This site on a bacterial RelE/ParE family toxin, from a type II toxin-antitoxin system, poses a problem of mixed chemistry. Its strands and loops set aromatic and aliphatic side chains beside charged ones, so a binder must cover nonpolar surface without burying polar groups that have no partner.

The target sequence was: MLNPNLSKQSAKFLRRLSKGQPKHAKQIAMKLVELVSNPRPHDCAELKGYDYLRVDVGEYRIIYTFDDTTLFVDLIGKRNDDEIYEYSNGSRNAKFLTVV

The starting binder was a nanobody: DVQLVESGGGLVQPGGSLRLSCAYSGSTSSINAFDWYRQAPGKERELVAGIRILRYGRADSTNYADSVKGRFTISRDSAKNTVYLQMNSLKPEDTAVYYCNAVQILPGGEYHYWGQGTQVTVSS

This is the structural model for those sequences.
Amino acid sequence: MLNPNLSKQSAKFLRRLSKGQPKHAKQIAMKLVELVSNPRPHDCAELKGYDYLRVDVGEYRIIYTFDDTTLFVDLIGKRNDDEIYEYSNGSRNAKFLTVV
Amino acid sequence: DVQLVESGGGLVQPGGSLRLSCAYSGSTSSINAFDWYRQAPGKERELVAGIRILRYGRADSTNYADSVKGRFTISRDSAKNTVYLQMNSLKPEDTAVYYCNAVQILPGGEYHYWGQGTQVTVSS
Repeated sequence: MLNPNLSKQSAKFLRRLSKGQPKHAKQIAMKLVELVSNPRPHDCAELKGYDYLRVDVGEYRIIYTFDDTTLFVDLIGKRNDDEIYEYSNGSRNAKFLTVV
Repeated sequence: DVQLVESGGGLVQPGGSLRLSCAYSGSTSSINAFDWYRQAPGKERELVAGIRILRYGRADSTNYADSVKGRFTISRDSAKNTVYLQMNSLKPEDTAVYYCNAVQILPGGEYHYWGQGTQVTVSS
């Protein structure tokens, strides 16, 4: 059973969500409880090329990693279905590119 | 937003060395990875080397394309906000434009930032 370690961003997001959308915040909290016991549930995915995992909870996504003792919750936020955004110097517009 | 500027490219003889720099600025505390890519004329852009910035006290992780392994080294100096590609034992097939890429992993998706590129030419 891992010890949870929420980033400053993750804790802030949950605090704000619990005030405005308490049912959603509860669903995310229940998923976090699951992750401390089973950090690789069937609904997790690896972020290809990175040492991070993700799980989705409704319209939200939890980005995390873990070691032998600790579940590190890096980010919690609204998901956007695996979009890849590309930016060039001097441009703020996103465009989609296939990265091989 | 993240801004990247590559430098250090040039003309070098086979067997020579170059060090490329990628200076980065902006929202740099949230960057998860840097990659060097290269693209030769008429070819697809290919990954050359990557460095993953791991959190919570873990050491950076590096990876290399087979064609450059043992010759190229990626490194990061966080105090200077710069990523390097040390290229040794250069060959004519290393001739390409080299691009620095930074990656942010966010709940809304992956955000990739590209520099303008720097030309490396390996020729007699």

All structures were computed, and every judgment about binding came from a prediction of interface quality, not a measurement. A script chose the substitutions and made each set on the working design, the best so far. Numbering runs sequentially along each chain, without an antibody scheme, and residues are the binder's unless assigned to the target.

## Step 1: Positions 56, 106 and 110

The first substitutions were Y to P at position 56 in CDR2, and L to G at position 106 and E to Y at position 110 in CDR3. Y56 had rested against target F72 and hydrogen-bonded to target D74. L106 had grazed target I63 and L75, while E110 paired its backbone with target E83 and Y85.

The variant scored below the start. Y110 kept the pairing and added packing on target Y50 and I84, but P56 had no stable contact. Losing the aromatic ring at 56 may have outweighed the gain.

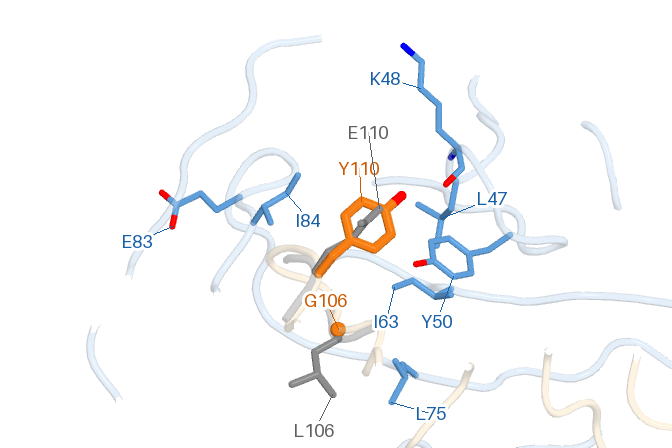
E to Y at position 110 and L to G at position 106, with old side chains gray, new ones orange and target residues, including Y50, I63 and I84, blue. Here and below, any dashes link polar atoms that lie close in one sampled model; a bond that most other predictions lack is treated as absent in the text.

## Step 2: Positions 32, 103 and 109

This step combined N to D at position 32, V to Y at position 103 and G to A at position 109. N32 had hydrogen-bonded to target Y52, V103 had leaned on target Y50, and G109 had brushed target E83 and Y85.

The set was predicted to diminish binding sharply. No reliable pose emerged, so crowding of target Y50 by the larger tyrosine was only a guess.

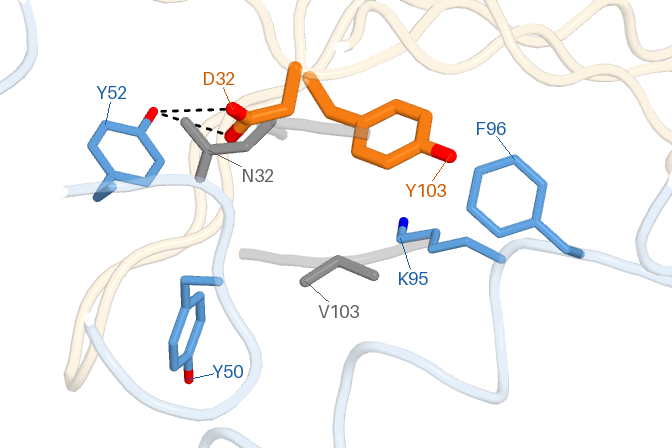
N to D at position 32 and V to Y at position 103, near target Y50 and Y52.

## Step 3: Positions 56 and 106

Y to S at position 56 replaced the ring beside target F72 and D74, while L to I at position 106 reshaped a side chain skimming target I63 and L75.

This was a far poorer predicted binder, which the model could not place confidently. Serine kept a hydroxyl but probably could not replace the ring's surface, although the isoleucine may also have mattered.

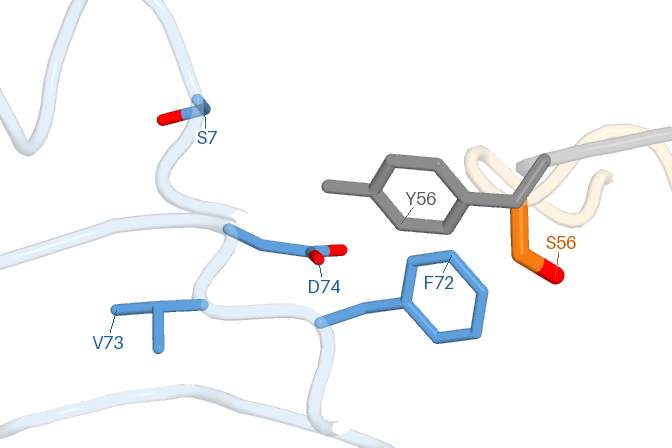
Y to S at position 56, overlaid on the earlier pose beside target F72 and D74.

## Step 4: Positions 56, 110 and 112

Next came Y to R at position 56, E to Y at position 110 and H to N at position 112. Y56 had touched target F72 and D74. E110 and H112 had made backbone bonds along target E83, Y85 and Y87, with H112 also covering target I84 and E86.

The variant came out behind in the prediction. The backbone bonds survived, but R56 traded target D74 for a hydrogen bond to target T65, and N112 lost target I84. Reduced side-chain packing was a plausible cause.

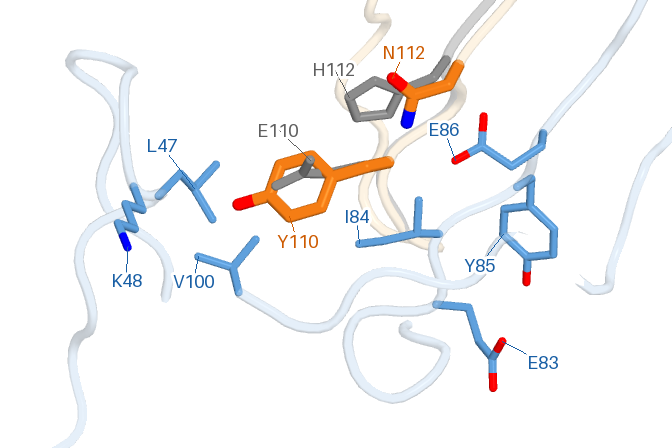
H to N at position 112 and E to Y at position 110, along target E83 to E86.

## Step 5: Two CDR3 tyrosines

Y to Q at position 111 accompanied Y to V at position 113. Both rings had lain against target Y87, and Y111 also against target Y85.

By the model, the variant was less likely to bind. Neither replacement held a contact and the pose moved, suggesting that this aromatic patch needed more nonpolar coverage.

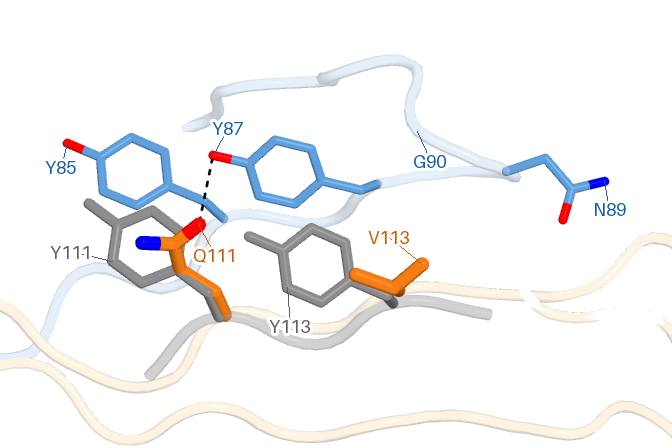
Y to Q at position 111 and Y to V at position 113, near target Y85 and Y87.

## Step 6: Positions 56 and 108

The substitutions were Y to F at position 56, removing the hydroxyl of the residue bonded to target D74, and G to F at position 108, which had lightly touched target K78 to N80, E83 and Y85.

The pair was predicted to boost binding and entered the working design. F56 spread across target N5, L6, S7, F72, V73 and D74, while F108 remained loosely engaged. Elsewhere, R52 gained a salt bridge to target D51. The less polar ring at 56 probably settled more fully against the strands, though neither substitution was tested alone.

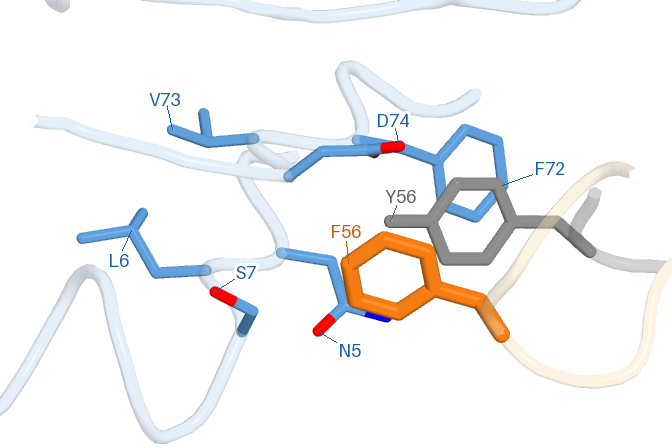
Y to F at position 56, among target N5 to S7 and F72 to D74.

## Step 7: Positions 52 and 56

R to I at position 52 came with F to M at position 56. R52 had contacted target Y50 and paired with target D51, while F56 covered the patch around target F72.

The result scored below the working design. I52 retained target Y50 but lost the salt bridge, and M56 no longer reached target N5, L6 or V73. Either loss could have been responsible.

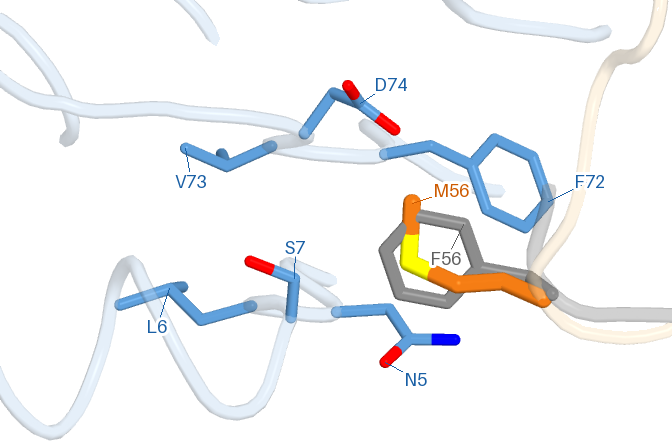
F to M at position 56, beside target S7, F72 and D74.

## Step 8: Positions 110 and 111

This step made E to L at position 110 and Y to L at position 111. E110 had held target E83 and Y85 through its backbone alone, and Y111 had packed against target Y85 and Y87.

The variant came out ahead in the prediction and became the working design. In a shifted pose, L110 lay against target Y50 and V100 and paired its backbone with target T98, while L111 met target Y87 and F96. Replacing a charge with leucine may have favored this nonpolar surface near the target's C terminus.

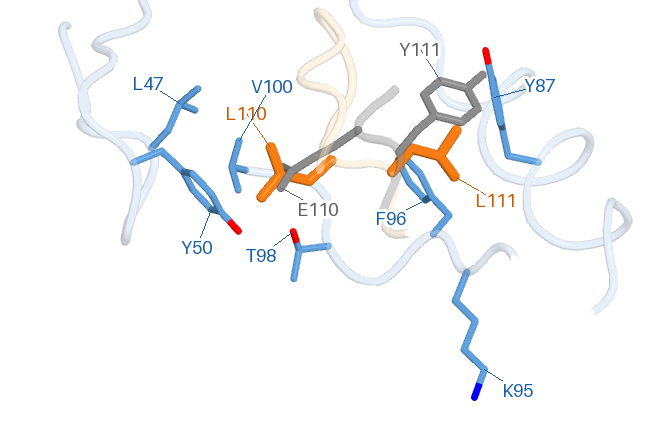
E to L at position 110 and Y to L at position 111, with target Y50, F96 and V100.

## Step 9: Positions 30 and 110

S to D at position 30 changed a residue with no lasting contact, and L to E at position 110 replaced the leucine against target Y50 and V100.

Together they were predicted to diminish binding. D30 hydrogen-bonded to target Q9, but E110 returned to backbone pairing with target E83 and Y85. This supported the idea that leucine helped hold the newer arrangement.

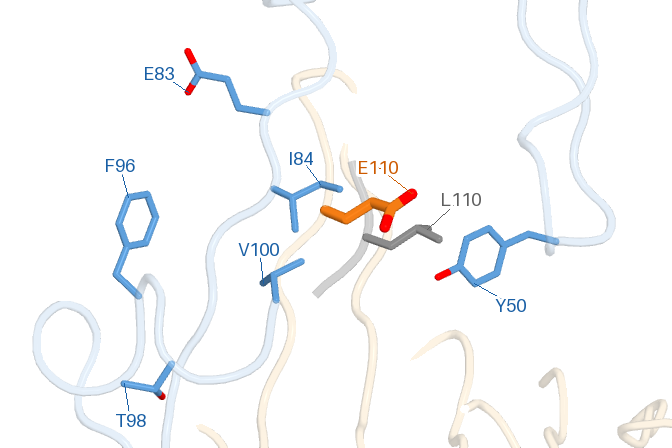
L to E at position 110, near target Y50, E83 and V100.

## Step 10: The two phenylalanines

F to Y at position 56 was joined by F to I at position 108. F56 had covered target N5 to S7, F72 and V73, and F108 had by now settled against target R79, E83, Y87 and F96.

This gave a poorer predicted binder. Y56 kept only target N5 and F72, and I108 moved to target N80 and D82. The added hydroxyl and the lost ring may each have loosened the fit.

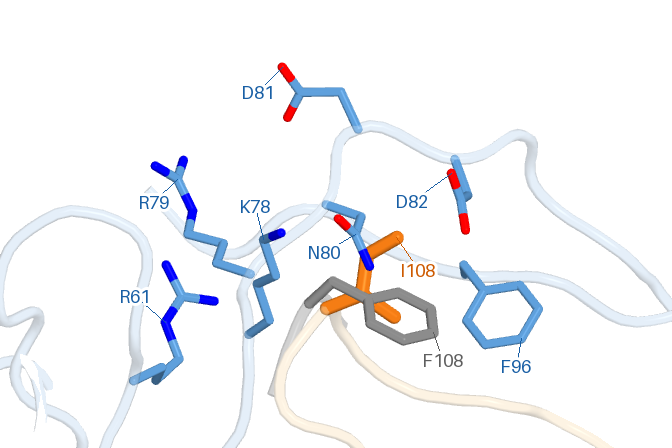
F to I at position 108, near target R79, N80, D82 and F96.

## Step 11: The middle of CDR3

Here the substitutions were I to L at position 105, P to D at position 107 and F to K at position 108. I105 had touched target L47, Y52 and I63. P107 had sat on target G77 with a backbone bond to target R61, and F108's partners had included target R79 and F96.

The variant scored far below the working design. L105 still packed, but D107 lost the bond and made only glancing contacts, while K108 turned to target N80. Charged, more flexible residues probably suited this stretch poorly.

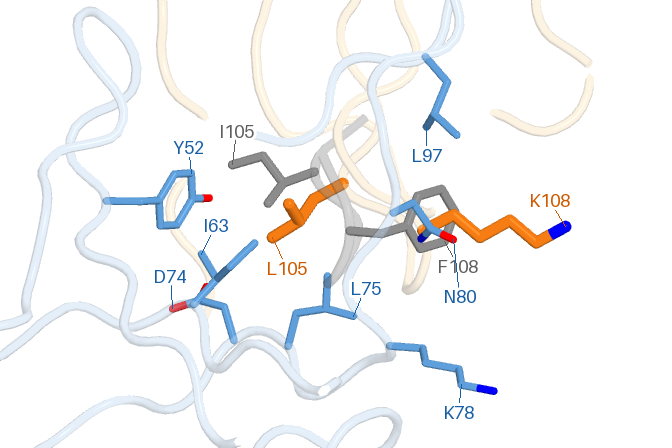
F to K at position 108 and I to L at position 105, with the old binder overlaid on the new pose near target Y52, I63 and N80.

## Step 12: Positions 35 and 58

D to Y at position 35 was paired with R to Y at position 58. D35 had hydrogen-bonded to target Y50, and R58 to target T65 while lying along target F72.

Binding became much less likely, by the model. Without a trustworthy pose, the lost polar contacts could not be separated from the added bulk.

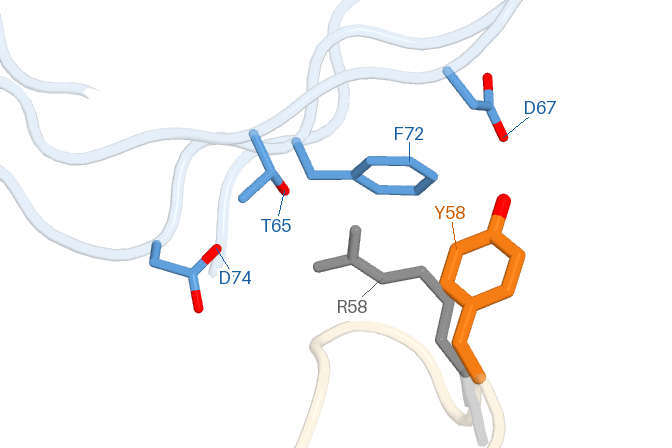
R to Y at position 58, overlaid on the earlier pose near target T65 and F72.

## Step 13: Two CDR2 arginines

R to N at position 55 replaced the salt-bridge partner of target D74, and R to W at position 58 replaced the residue touching target T65 and F72.

The variant fell far behind in the prediction, and its placement was uncertain. Removing two positive charges near an acidic target residue was one possible explanation.

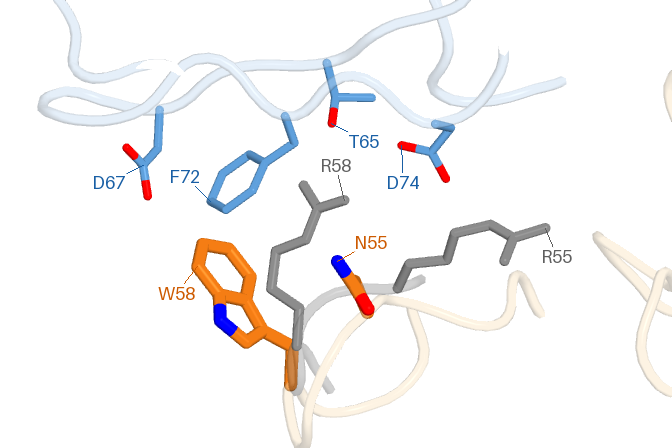
R to N at position 55 and R to W at position 58, overlaid on the earlier pose near target T65, F72 and D74.

## Step 14: Around target Y50

This step made D to V at position 35, R to Y at position 52 and L to F at position 110. All three old residues had contacted target Y50, and R52 had also bonded to the backbone of target G49.

The set was predicted to diminish binding greatly. No dependable structure showed why, though it may have disrupted the surroundings of that tyrosine from several sides.

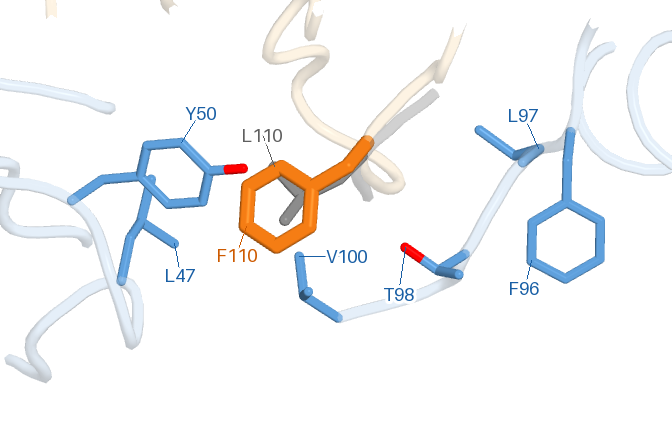
L to F at position 110, near target Y50, T98 and V100.

## Step 15: Positions 106 and 108

L to G at position 106 came with F to M at position 108. Both old side chains had touched target Y87, and F108 also target R79, E83 and F96.

The variant scored below the working design. G106 merely brushed the target and M108 packed only against target N80, suggesting that the loop had lost useful nonpolar surface.

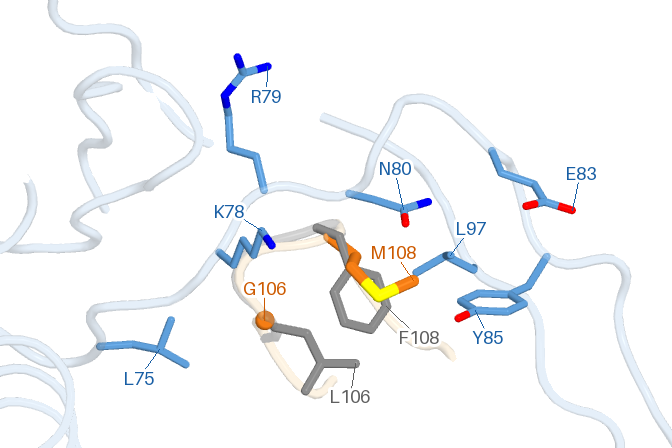
F to M at position 108 and L to G at position 106, near target L75, R79 and N80.

## Step 16: Positions 54, 109 and 111

The substitutions were L to R at position 54, G to I at position 109 and L to I at position 111. L54 had grazed target Y52, G109 had skimmed the target's C terminus, and L111 had rested on target Y87 and F96.

This was a far better predicted binder and became the working design. I109 packed against target D82 and L97, and I111 against target Y85 and K95, while R54 found no stable partner. The beta-branched isoleucines may have filled space and favored an extended backbone, but individual contributions were not isolated.

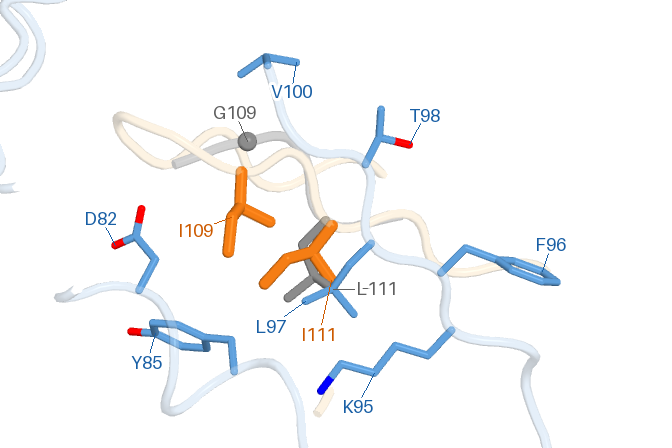
L to I at position 111 and G to I at position 109, with target D82, Y85, K95 and L97.

## Step 17: Positions 55 and 110

R to F at position 55 accompanied L to S at position 110. R55 had touched target L75 and formed a salt bridge with target D74, while L110 lay against target Y50 and V100.

The prediction put this variant far behind. F55 kept packing but lacked the charge, and S110 lost its packing as its backbone bond moved from target T98 to L97. Both losses probably mattered.

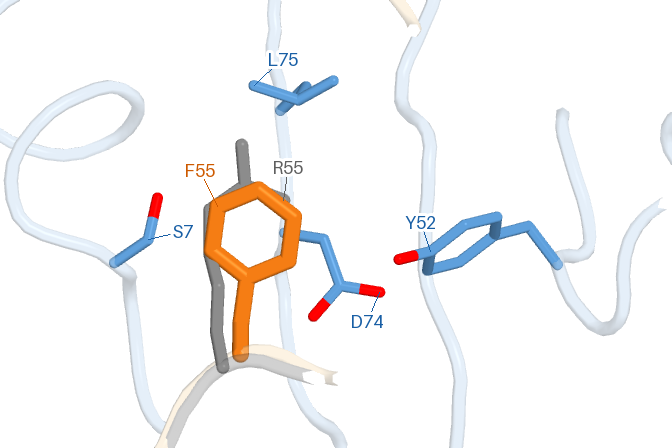
R to F at position 55, beside target Y52, D74 and L75.

## What the target favored

The best design overall came from step 16 and scored far above the start: DVQLVESGGGLVQPGGSLRLSCAYSGSTSSINAFDWYRQAPGKERELVAGIRIRRFGRADSTNYADSVKGRFTISRDSAKNTVYLQMNSLKPEDTAVYYCNAVQILPFILIHYWGQGTQVTVSS

It carried R54, F56, F108, I109, L110 and I111, and its interface was predicted with confidence.

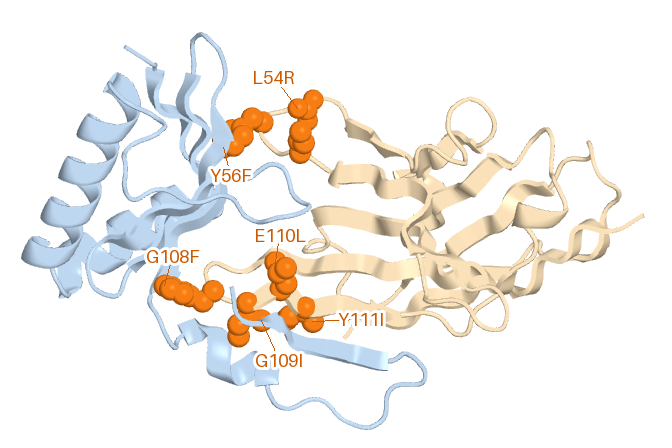
The final complex, with the target pale blue, the binder pale orange and side chains that differ from the start as orange spheres.

The predictions favored a nonpolar CDR3 paired with the target's C-terminal strand, with backbone bonds from positions 110, 112 and 114 to target T98, F96 and A94. The preferred side chains were proline at 107, phenylalanine at 108 and branched aliphatics at 106 and 109 to 111. Target Y50 was covered by A33, R52, V103, I105 and L110.

In CDR2, they favored phenylalanine at 56 against target F72 and its neighbors, with arginines at 52, 55 and 58 for target G49, D74 and T65. Variants fared worse when they removed those arginines, gave up either phenylalanine, put charges at 107 and 108, or replaced L110 with a polar residue. Because substitutions always came in groups, each single-position preference remained an inference.